# Fitting a helical minibinder to a surface of mixed polarity

A site where nonpolar side chains lie among charged ones poses a chemical problem. A binder has to cover the nonpolar groups, yet any charge it cuts off from water needs a new partner. The target here, a calcineurin-like phosphoesterase domain-containing protein from Anaeromyxobacter diazotrophicus, presents such a site across a helical segment and neighboring strands.

Target sequence: MRGVVRIGLVSDSWGDTPLLARALAALDQAGAERTFFLGGCWADVDAALAPPLAPPGAARIRARLVRVASRSCPERASAGAPGKVIELIGGALGYLVSDKADLTRDEIESATFLLHGGAGEAGLVRIGPRFFVTPGRLAPPQGAPGAGSWALLEVDGPRVGLVVHGADGAERTRLAEQLPPGAQVKIQ

Starting binder, 68 residues: QNKLERLEELFEEAREIGEDNDIVDLFKEILEDFLKKNGKSASTKKQEAVLRFLIDFMADYIESKKKQ

In silico complex, binder last:
């Protein structure tokens, strides 16, 4: 019954819409059932998924995309653009934010996955019963060629993995951890 | 260690902002648990990553609160 859950992660596009389009397409081709956009302005997604940049499968990619509004972007002022989103990931509770400062103590204590943008490097960091996960910056500040990244979060039973890709699409590294017992959310 | 001193500085700075200290208290508890299990040195890459993450989180948290 339970297969591998694959979640695409991309953050901090900041106007590099051709790269965003390539990252979204690569995550879709890698089997991401959903992809989380954790930073950058939502107009970047619109541009990446519209002509002339739209990759094959753009409609599917958009339908599977979850976005959170960054404090740095105009959509954050909109009631329809949440700065924090809750998701079930492999049956475990996850919070999505662009800005780590939007997380509360209660959320950090209750969640299994805390997914965030705003980080210079991709990471999967286990702290007690939870994981802080980030794809790193897709489009890092000028002067850091090839430093950008995006990532695929994989949950396979008790195994948690993060496959990190560089801006050229090549796998840069793989990070691995174990889910703690009882991480699943019970539905009553 | 140098990272531990940095974290204490960041905890103090966060308290000086005058905001609710729930995050500072939580991260102090996390650090205390980390030290109990691992001692005062980060001897593995994963332990080093935890300390680096705590520093980065607190620094980002402080910066974000200053912008409000």
């Amino acid at each position: 019954m339970r297969g591998v859950v694959r979640i695409g992660l991309v953050s901090d596009s900041w106007g590099d819409t051709p790269l965003l389009a390539r990252a979204l397409a690569a995550l879709d081709q890698a089997g991401a059932e959903r992809t989380f956009f954790l930073g950058g302005c939502w107009a970047d997604v619109d541009a990446a998924l519209a002509p002339p940049l739209a990759p094959p499968g753009a409609a599917r990619i958009r339908a599977r995309l979850v976005r959170v509004a960054s404090r740095s972007c105009p959509e954050r002022a909109s009631a329809g653009a949440p700065g924090k989103v809750i998701e079930l990931i492999g049956g475990a509770l996850g919070y999505l934010v662009s800005d780590k400062a939007d997380l509360t103590r209660d959320e950090i204590e209750s969640a299994t996955f805390l997914l965030h943008g705003g980080a210079g490097e991709a990471g999967l960091v286990r702290i007690g019963p939870r994981f802080f996960v980030t794809p790193g910056r897709l489009a890092p500040p000028q002067g850091a060629p090839g430093a950008g990244s995006w990532a695929l979060l994989e949950v396979d039973g008790p195994r948690v993995g993060l496959v990190v890709h560089g801006a050229d699409g090549a796998e840069r590294t793989r990070l691995a951890e174990q889910l703690p017992p009882g991480a699943q959310v019970k539905i009553q | 260690q140098n990272k531990l001193e940095r974290l204490e500085e960041l905890f103090e700075e966060a308290r000086e902002i005058g905001e609710d200290n729930d995050i500072v208290d939580l991260f102090k508890e996390i650090l205390e648990d980390f030290l109990k299990k691992n001692g005062k040195s980060a001897s593995t890459k994963k332990q080093e990553a935890v300390l680096r993450f705590l520093i980065d989180f607190m620094a980002d948290y402080i910066e974000s609160k200053k912008k409000q």

Nothing here is measured in a laboratory: the structures are predicted, and each effect is judged by how the predicting model scores the interface.

At the start, binder helix 2 lies against target Thr104, Arg105, Ile108 and Glu109 and reaches Ile127. Binder helix 3 covers the target's nonpolar Val125, Ile127 and Phe132, with Glu177 toward one end and Lys100, Ala101 and Arg71 toward the other. Each design is made from, and compared with, the best sequence so far, called the parent sequence.

## Binder helix 2, from target Thr104 to the strands

The first design carries F34Y, at a binder phenylalanine that has no steady contact with the target. It ranks about level with the parent sequence, and the edit is not kept. Tyr34 only grazes target Ile127, so the added hydroxyl probably lies too far out to matter.

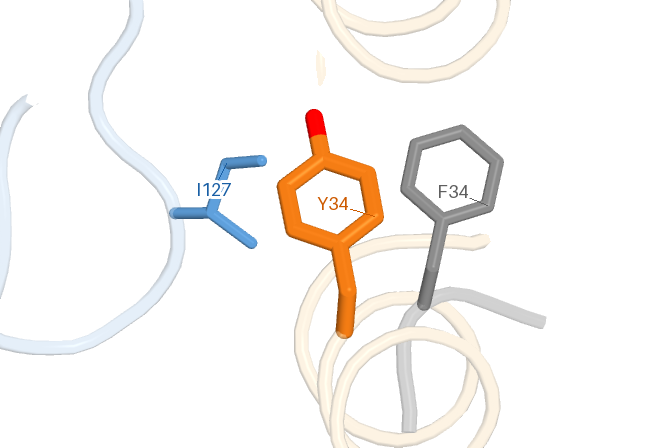
F34Y beside target Ile127, with the old side chain in gray, the new one in orange and the target residue in blue. The close-ups each come from a single predicted structure, whose polar contacts are dashed; some don't hold up in repeat predictions, and the text doesn't count them.

The edit I23P replaces a binder isoleucine that rests on target Thr104. This design is expected to be a weaker binder. Pro23 lies against target Ile108 instead, and binder Asp22 loses its packing with target Arg105. Proline restricts the backbone and lacks an amide hydrogen, so it may reshape the beginning of helix 2.

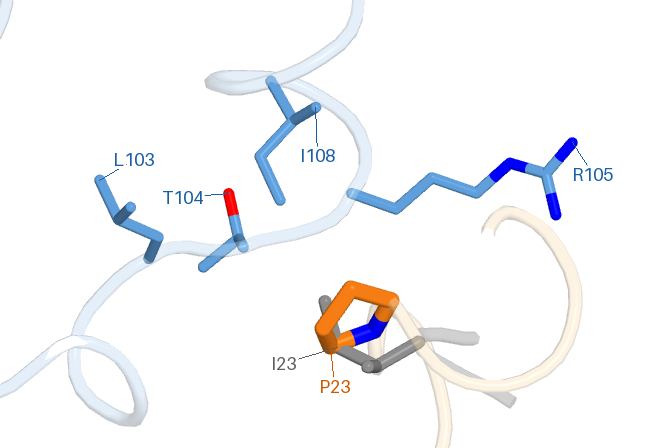
I23P with target Leu103, Thr104, Arg105 and Ile108.

One position earlier, D22Y changes the binder aspartate that lies against target Arg105. The design ranks far lower. Tyr22 still meets the arginine and adds a hydrogen bond to the backbone of target Leu103, but binder Ile23 comes away from target Thr104. The new bond probably cannot repay that disturbance and the removal of a negative charge beside an arginine.

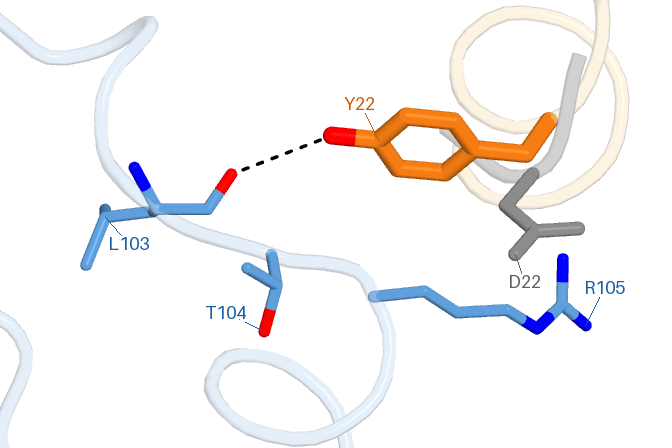
D22Y with target Leu103, Thr104 and Arg105.

Binder Ile30 touches target Ile127, and I30Y puts a longer, aromatic side chain in its place. The result is superior by the score and becomes the parent sequence. Tyr30 keeps the contact with target Ile127, extends to Ile108 and forms a hydrogen bond with Arg130. Tyrosine appears to suit this spot because its ring spans nonpolar groups from helix and strand while its hydroxyl finds a polar partner.

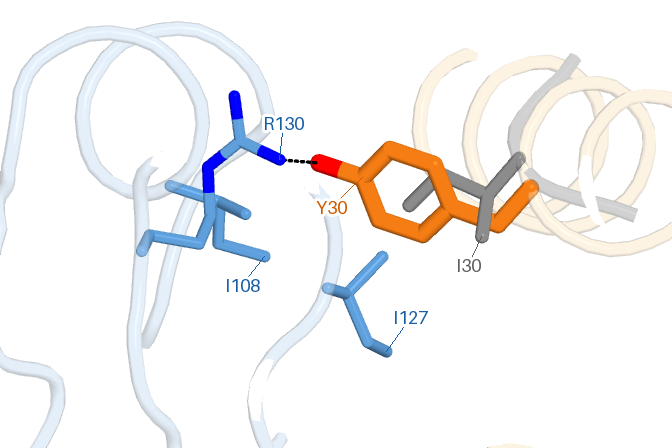
I30Y with target Ile108, Ile127 and Arg130.

The next design combines I23T and F27R. Binder Ile23 rests on target Thr104, while Phe27 lightly brushes target Ile108 and Phe132. A much weaker binder is predicted. Thr23 forms a hydrogen bond to the target backbone at Arg105, and Arg27 does so at Lys100 and Leu103. Exchanging nonpolar side chains for polar ones here may cost more in lost hydration than the bonds return, although the effects of the edits cannot be separated.

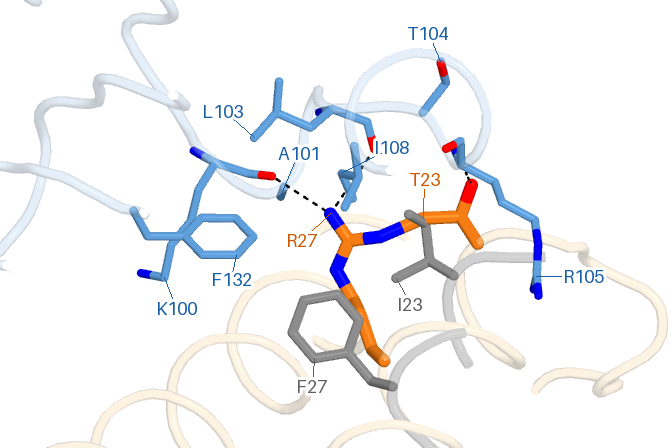
I23T and F27R with target Lys100, Leu103, Thr104, Arg105, Ile108 and Phe132.

With N38E, a negative charge replaces a binder asparagine that makes no lasting target contact. The design ranks lower. Glu38 merely skims target Gly128, but on helix 3, binder Lys46 loses its salt bridge to target Glu177 and its hydrogen bond to the backbone of Ala176. The penalty may therefore arise indirectly, away from the edited residue.

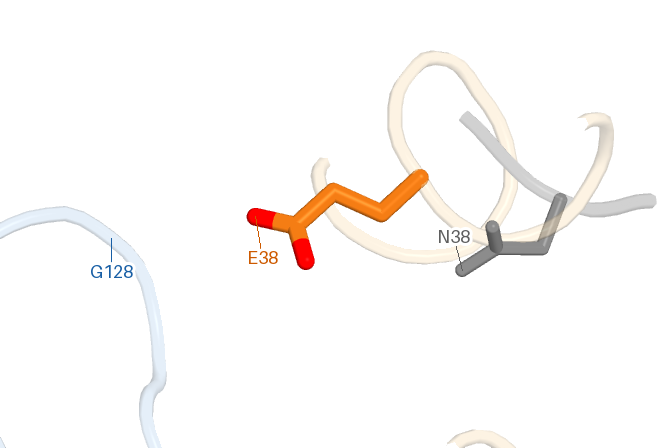
N38E near target Gly128, with the old binder laid onto the new pose.

## Binder helix 3, from target Ala101 to Glu177

The edits D56S and S64L come together. Binder Asp56 has only a glancing contact with target Lys100, and Ser64 forms a hydrogen bond with target Arg71. This design is expected to be a stronger binder, so both edits join I30Y in the parent sequence. Ser56 now forms a hydrogen bond with target Lys100, and Leu64 trades the bond to Arg71 for packing against target Ala101. Covering the alanine's methyl group with leucine is a plausible gain, as is the serine's bond, but neither edit can be credited alone.

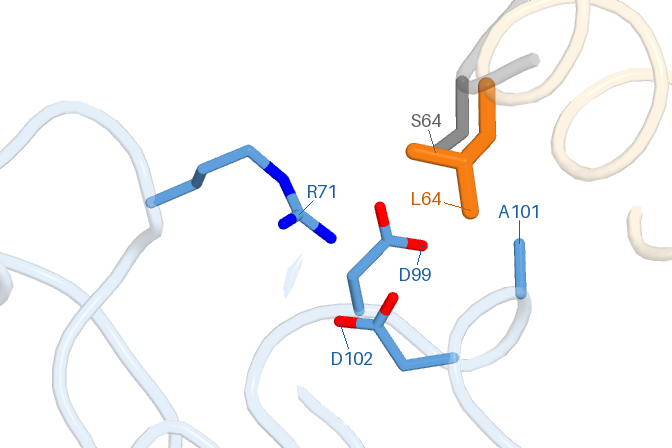
S64L with target Arg71, Asp99, Ala101 and Asp102.

Another design pairs N38E with F53Y. Binder Asn38 has no steady partner, whereas Phe53 sits among target Lys100, Val125, Ile127 and Phe132. By the score, the pair is far inferior to the parent sequence. Glu38 gains a salt bridge to target Arg126, and Tyr53 forms a hydrogen bond with target His116 but leaves Lys100 and Ile127. Binder Lys46 and Ser56 also lose their hydrogen bonds to the target. The new polar contacts seem to be worth less than those they displace.

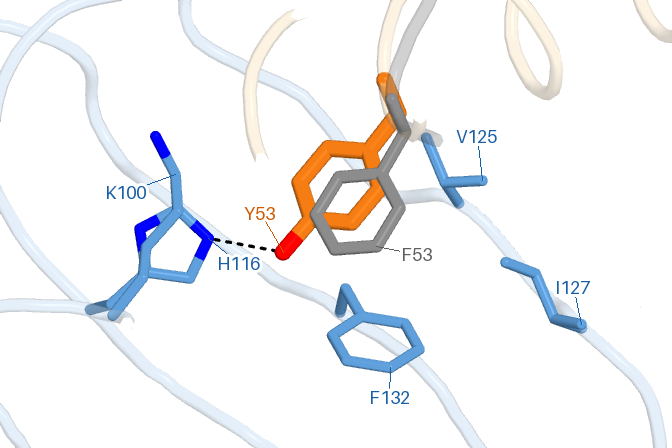
F53Y, in the design that also carries N38E, with target Lys100, His116, Val125, Ile127 and Phe132.

On its own, F53Y adds just a hydroxyl to the binder ring in that same cluster. The design ranks lower, though by less than the pair, which suggests that N38E adds its own penalty. Tyr53 again bonds to target His116 and gives up Lys100 and Ile127, while binder Ser56 loses target Lys100 and binder Phe57 loses target Ile108. Accommodating the hydroxyl probably shifts the ring and unsettles its neighbors.

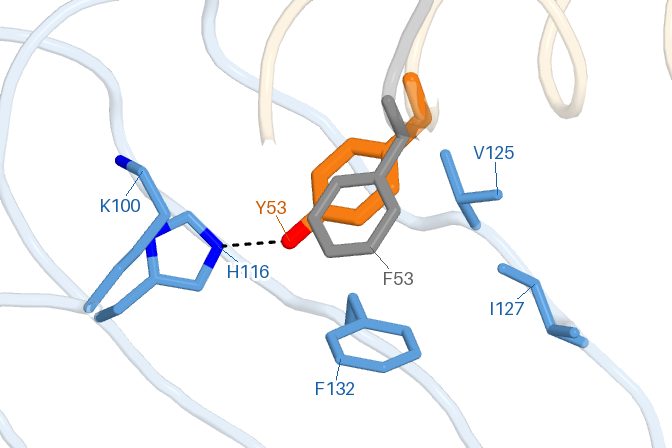
F53Y alone, with target Lys100, His116, Val125, Ile127 and Phe132.

Near the binder's C terminus, K67A shortens a lysine that has no stable contact with the target. The ranking is essentially unchanged, and the parent sequence stays. Ala67 finds no partner either, as expected for a position outside the interface.

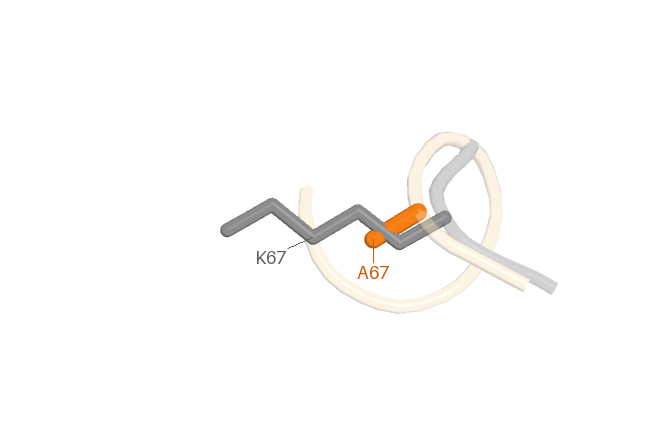
K67A, with no target residue close enough to be drawn.

Binder Leu64 covers target Ala101, and L64H substitutes a polar ring. The prediction is a weaker binder. His64 still lies against the alanine and adds a hydrogen bond to target Asp102. A bond at the rim of an interface competes with water, so it may be worth less than leucine's nonpolar surface.

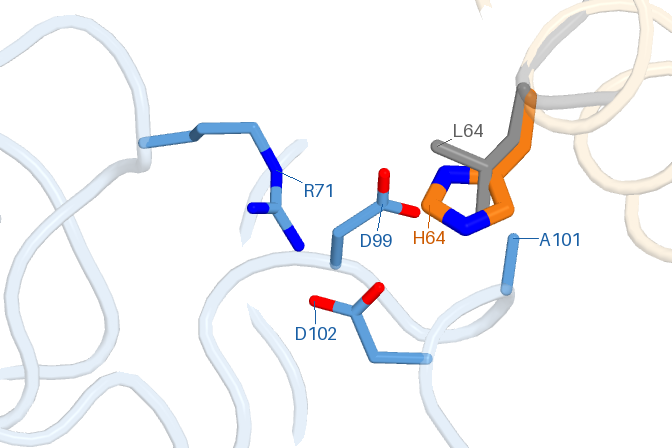
L64H with target Arg71, Asp99, Ala101 and Asp102.

The edit V50I enlarges a binder valine that, in the current parent sequence, only just reaches target Val125 and Arg126. The design ranks about the same and is not carried forward. Ile50 settles against target Val125 and Ile127. There appears to be room for the extra carbon, but the closer packing brings no clear benefit.

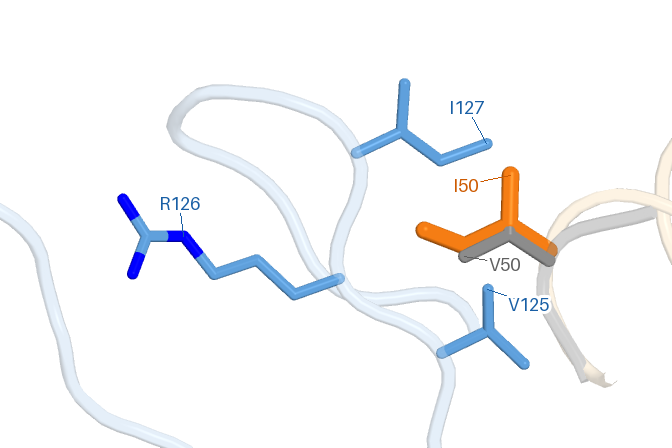
V50I with target Val125, Arg126 and Ile127.

At opposite ends of helix 3 come K46I and L64M. Binder Lys46 lies along target Glu177, forms a salt bridge with it and bonds to the backbone of Ala176, while binder Leu64 rests on target Ala101. This design is inferior by the score. Met64 preserves the alanine contact, but Ile46 has no steady contact at all. Losing the lysine's interactions is the likelier cause, though methionine may contribute.

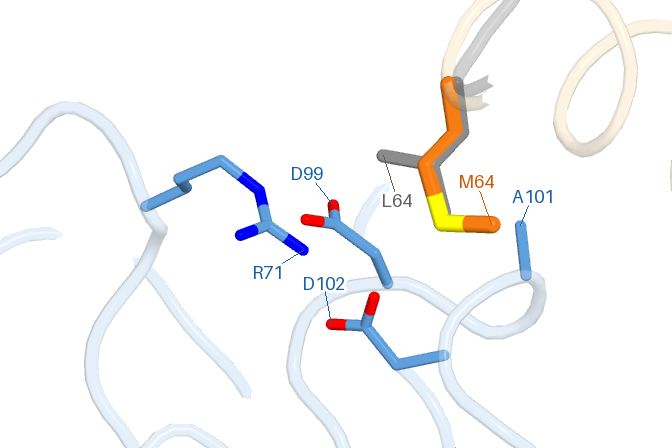
L64M with target Arg71, Asp99, Ala101 and Asp102.

In the design with F53V and Y61E, the first edit shrinks the binder ring that meets target Lys100, Val125, Ile127 and Phe132, and the second replaces a tyrosine that grazes target Ala101. The ranking hardly moves, and neither edit is kept. Val53 retains the nonpolar partners, though not Lys100, and Glu61 stays marginal. Binder Val50 now packs against target Ile127 and binder Phe27 against target Phe132, which may compensate for the smaller side chain. At least alongside Y61E, position 53 does not seem to require a ring.

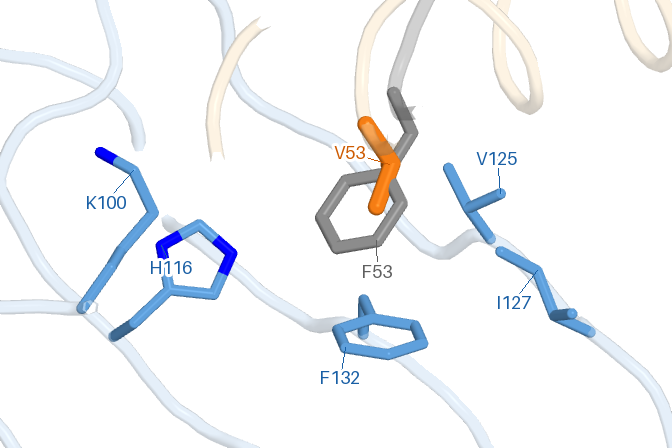
F53V with target Lys100, His116, Val125, Ile127 and Phe132.

## The target's helical segment, from Ala101 to Glu109

Binder Phe27 lies against target Ile108 in the parent sequence, and F27Y gives it a hydroxyl. The design is expected to be a much weaker binder. Tyr27 keeps the contact with target Ile108, while binder Phe57 loses its own. These modest changes do not explain so large a drop. One possibility is that the hydroxyl is buried without a partner.

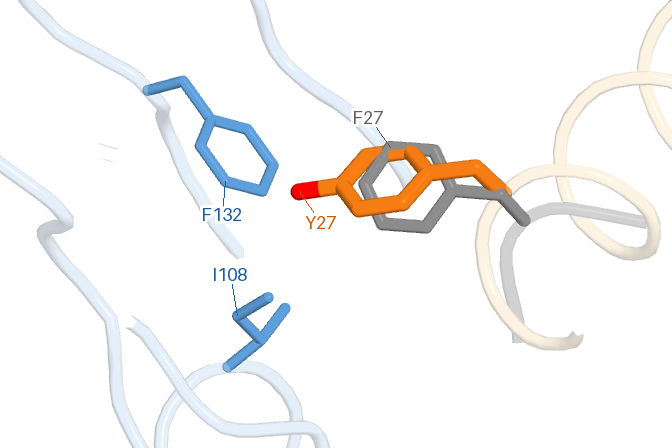
F27Y with target Ile108 and Phe132.

The edits D25N and L64Y alter a binder aspartate that brushes target Arg105 and the binder leucine on target Ala101. Together they rank far lower. The binder adopts a different pose, with Tyr64 against target Val125 and Ile127 and Asn25 out of steady contact. The large ring may favor this other arrangement, but the shift cannot be assigned to either edit.

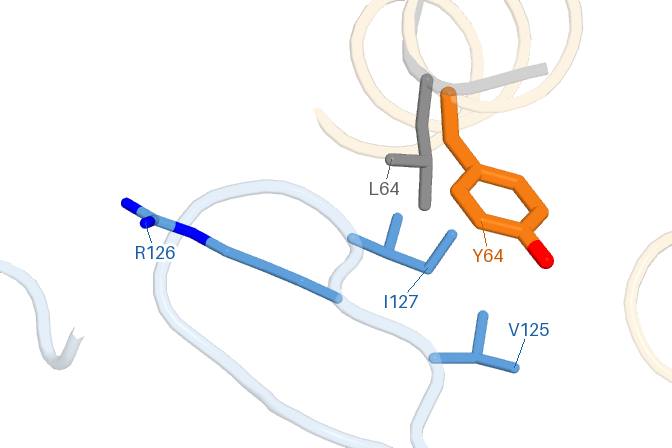
L64Y with target Val125, Arg126 and Ile127, the old binder being laid onto the new pose.

Binder Glu29 forms a salt bridge with target Arg105 but also lies near the like charge of target Glu109. The edit E29Q neutralizes it. The design is on a par with the parent sequence, which is retained. Gln29 makes no steady target contact, so the lost attraction and the relieved repulsion may roughly cancel.

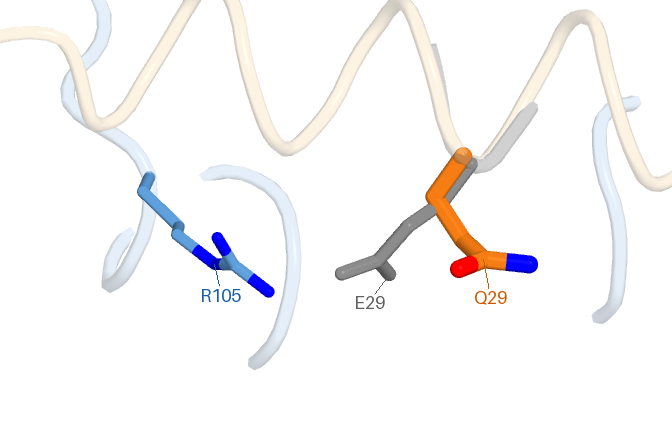
E29Q with target Arg105.

With E29D, the same binder glutamate beside target Arg105 and Glu109 is shortened but stays negative. This design also ranks about the same and is not adopted. Asp29 scarcely reaches the arginine, which supports the inference that the salt bridge offers little net benefit.

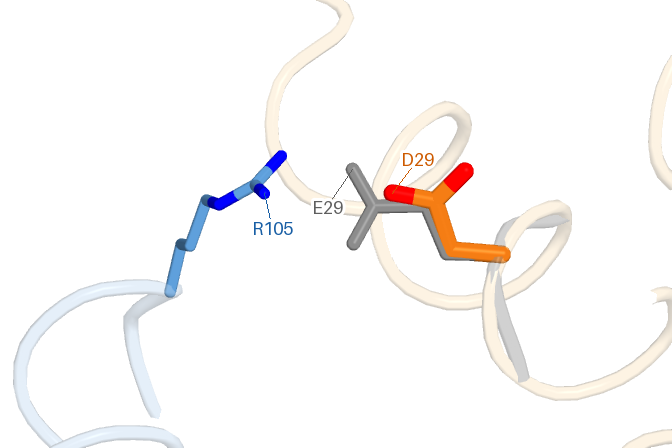
E29D with target Arg105.

## The whole interface

The best design overall carries I30Y, D56S and S64L. It ranks higher than the starting binder, and its interface is predicted with confidence.

Final sequence: QNKLERLEELFEEAREIGEDNDIVDLFKEYLEDFLKKNGKSASTKKQEAVLRFLISFMADYIELKKKQ

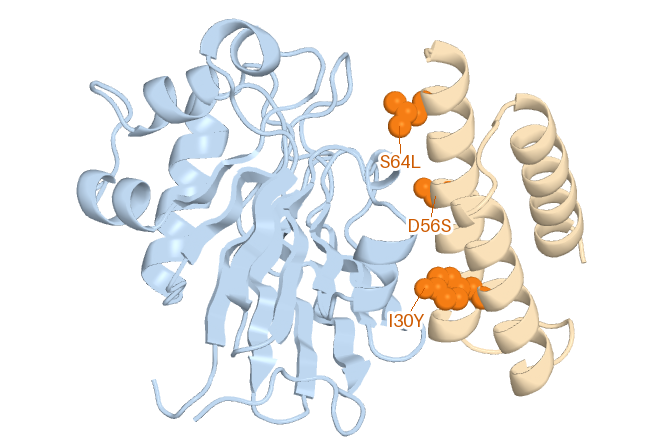
The final complex, with the target in pale blue, the binder in pale orange and the side chains that differ from the start as orange spheres.

The predictions favor a nonpolar center over target Ile108, Val125, Ile127 and Phe132, supplied by binder Phe27, Phe53 and Phe57. Valine is tolerated at position 53 in the one combination tried, but tyrosine is disfavored there and strongly so at position 27. Tyrosine is favored at position 30, where it reaches target Arg130 while extending the existing packing.

Around this center, the predictions favor keeping binder Asp22 and Ile23 against target Arg105 and Thr104, and binder Lys46 beside target Glu177. They also favor Ser56 together with Leu64, the former bonding to target Lys100 and the latter covering target Ala101. Binder Leu26 adds packing and Asp60 a salt bridge, though neither they nor Phe57 are tested by an edit. Binder positions 29, 34, 50 and 67 accept the substitutions tried.

The binder changes to avoid, by these predictions, are tyrosine at 22, proline at 23, glutamate at 38, histidine at 64, and polar groups at 27 or 53. Several lower-ranking designs gain a hydrogen bond or salt bridge, so a new polar contact seems most useful on this target when the surrounding nonpolar packing is preserved.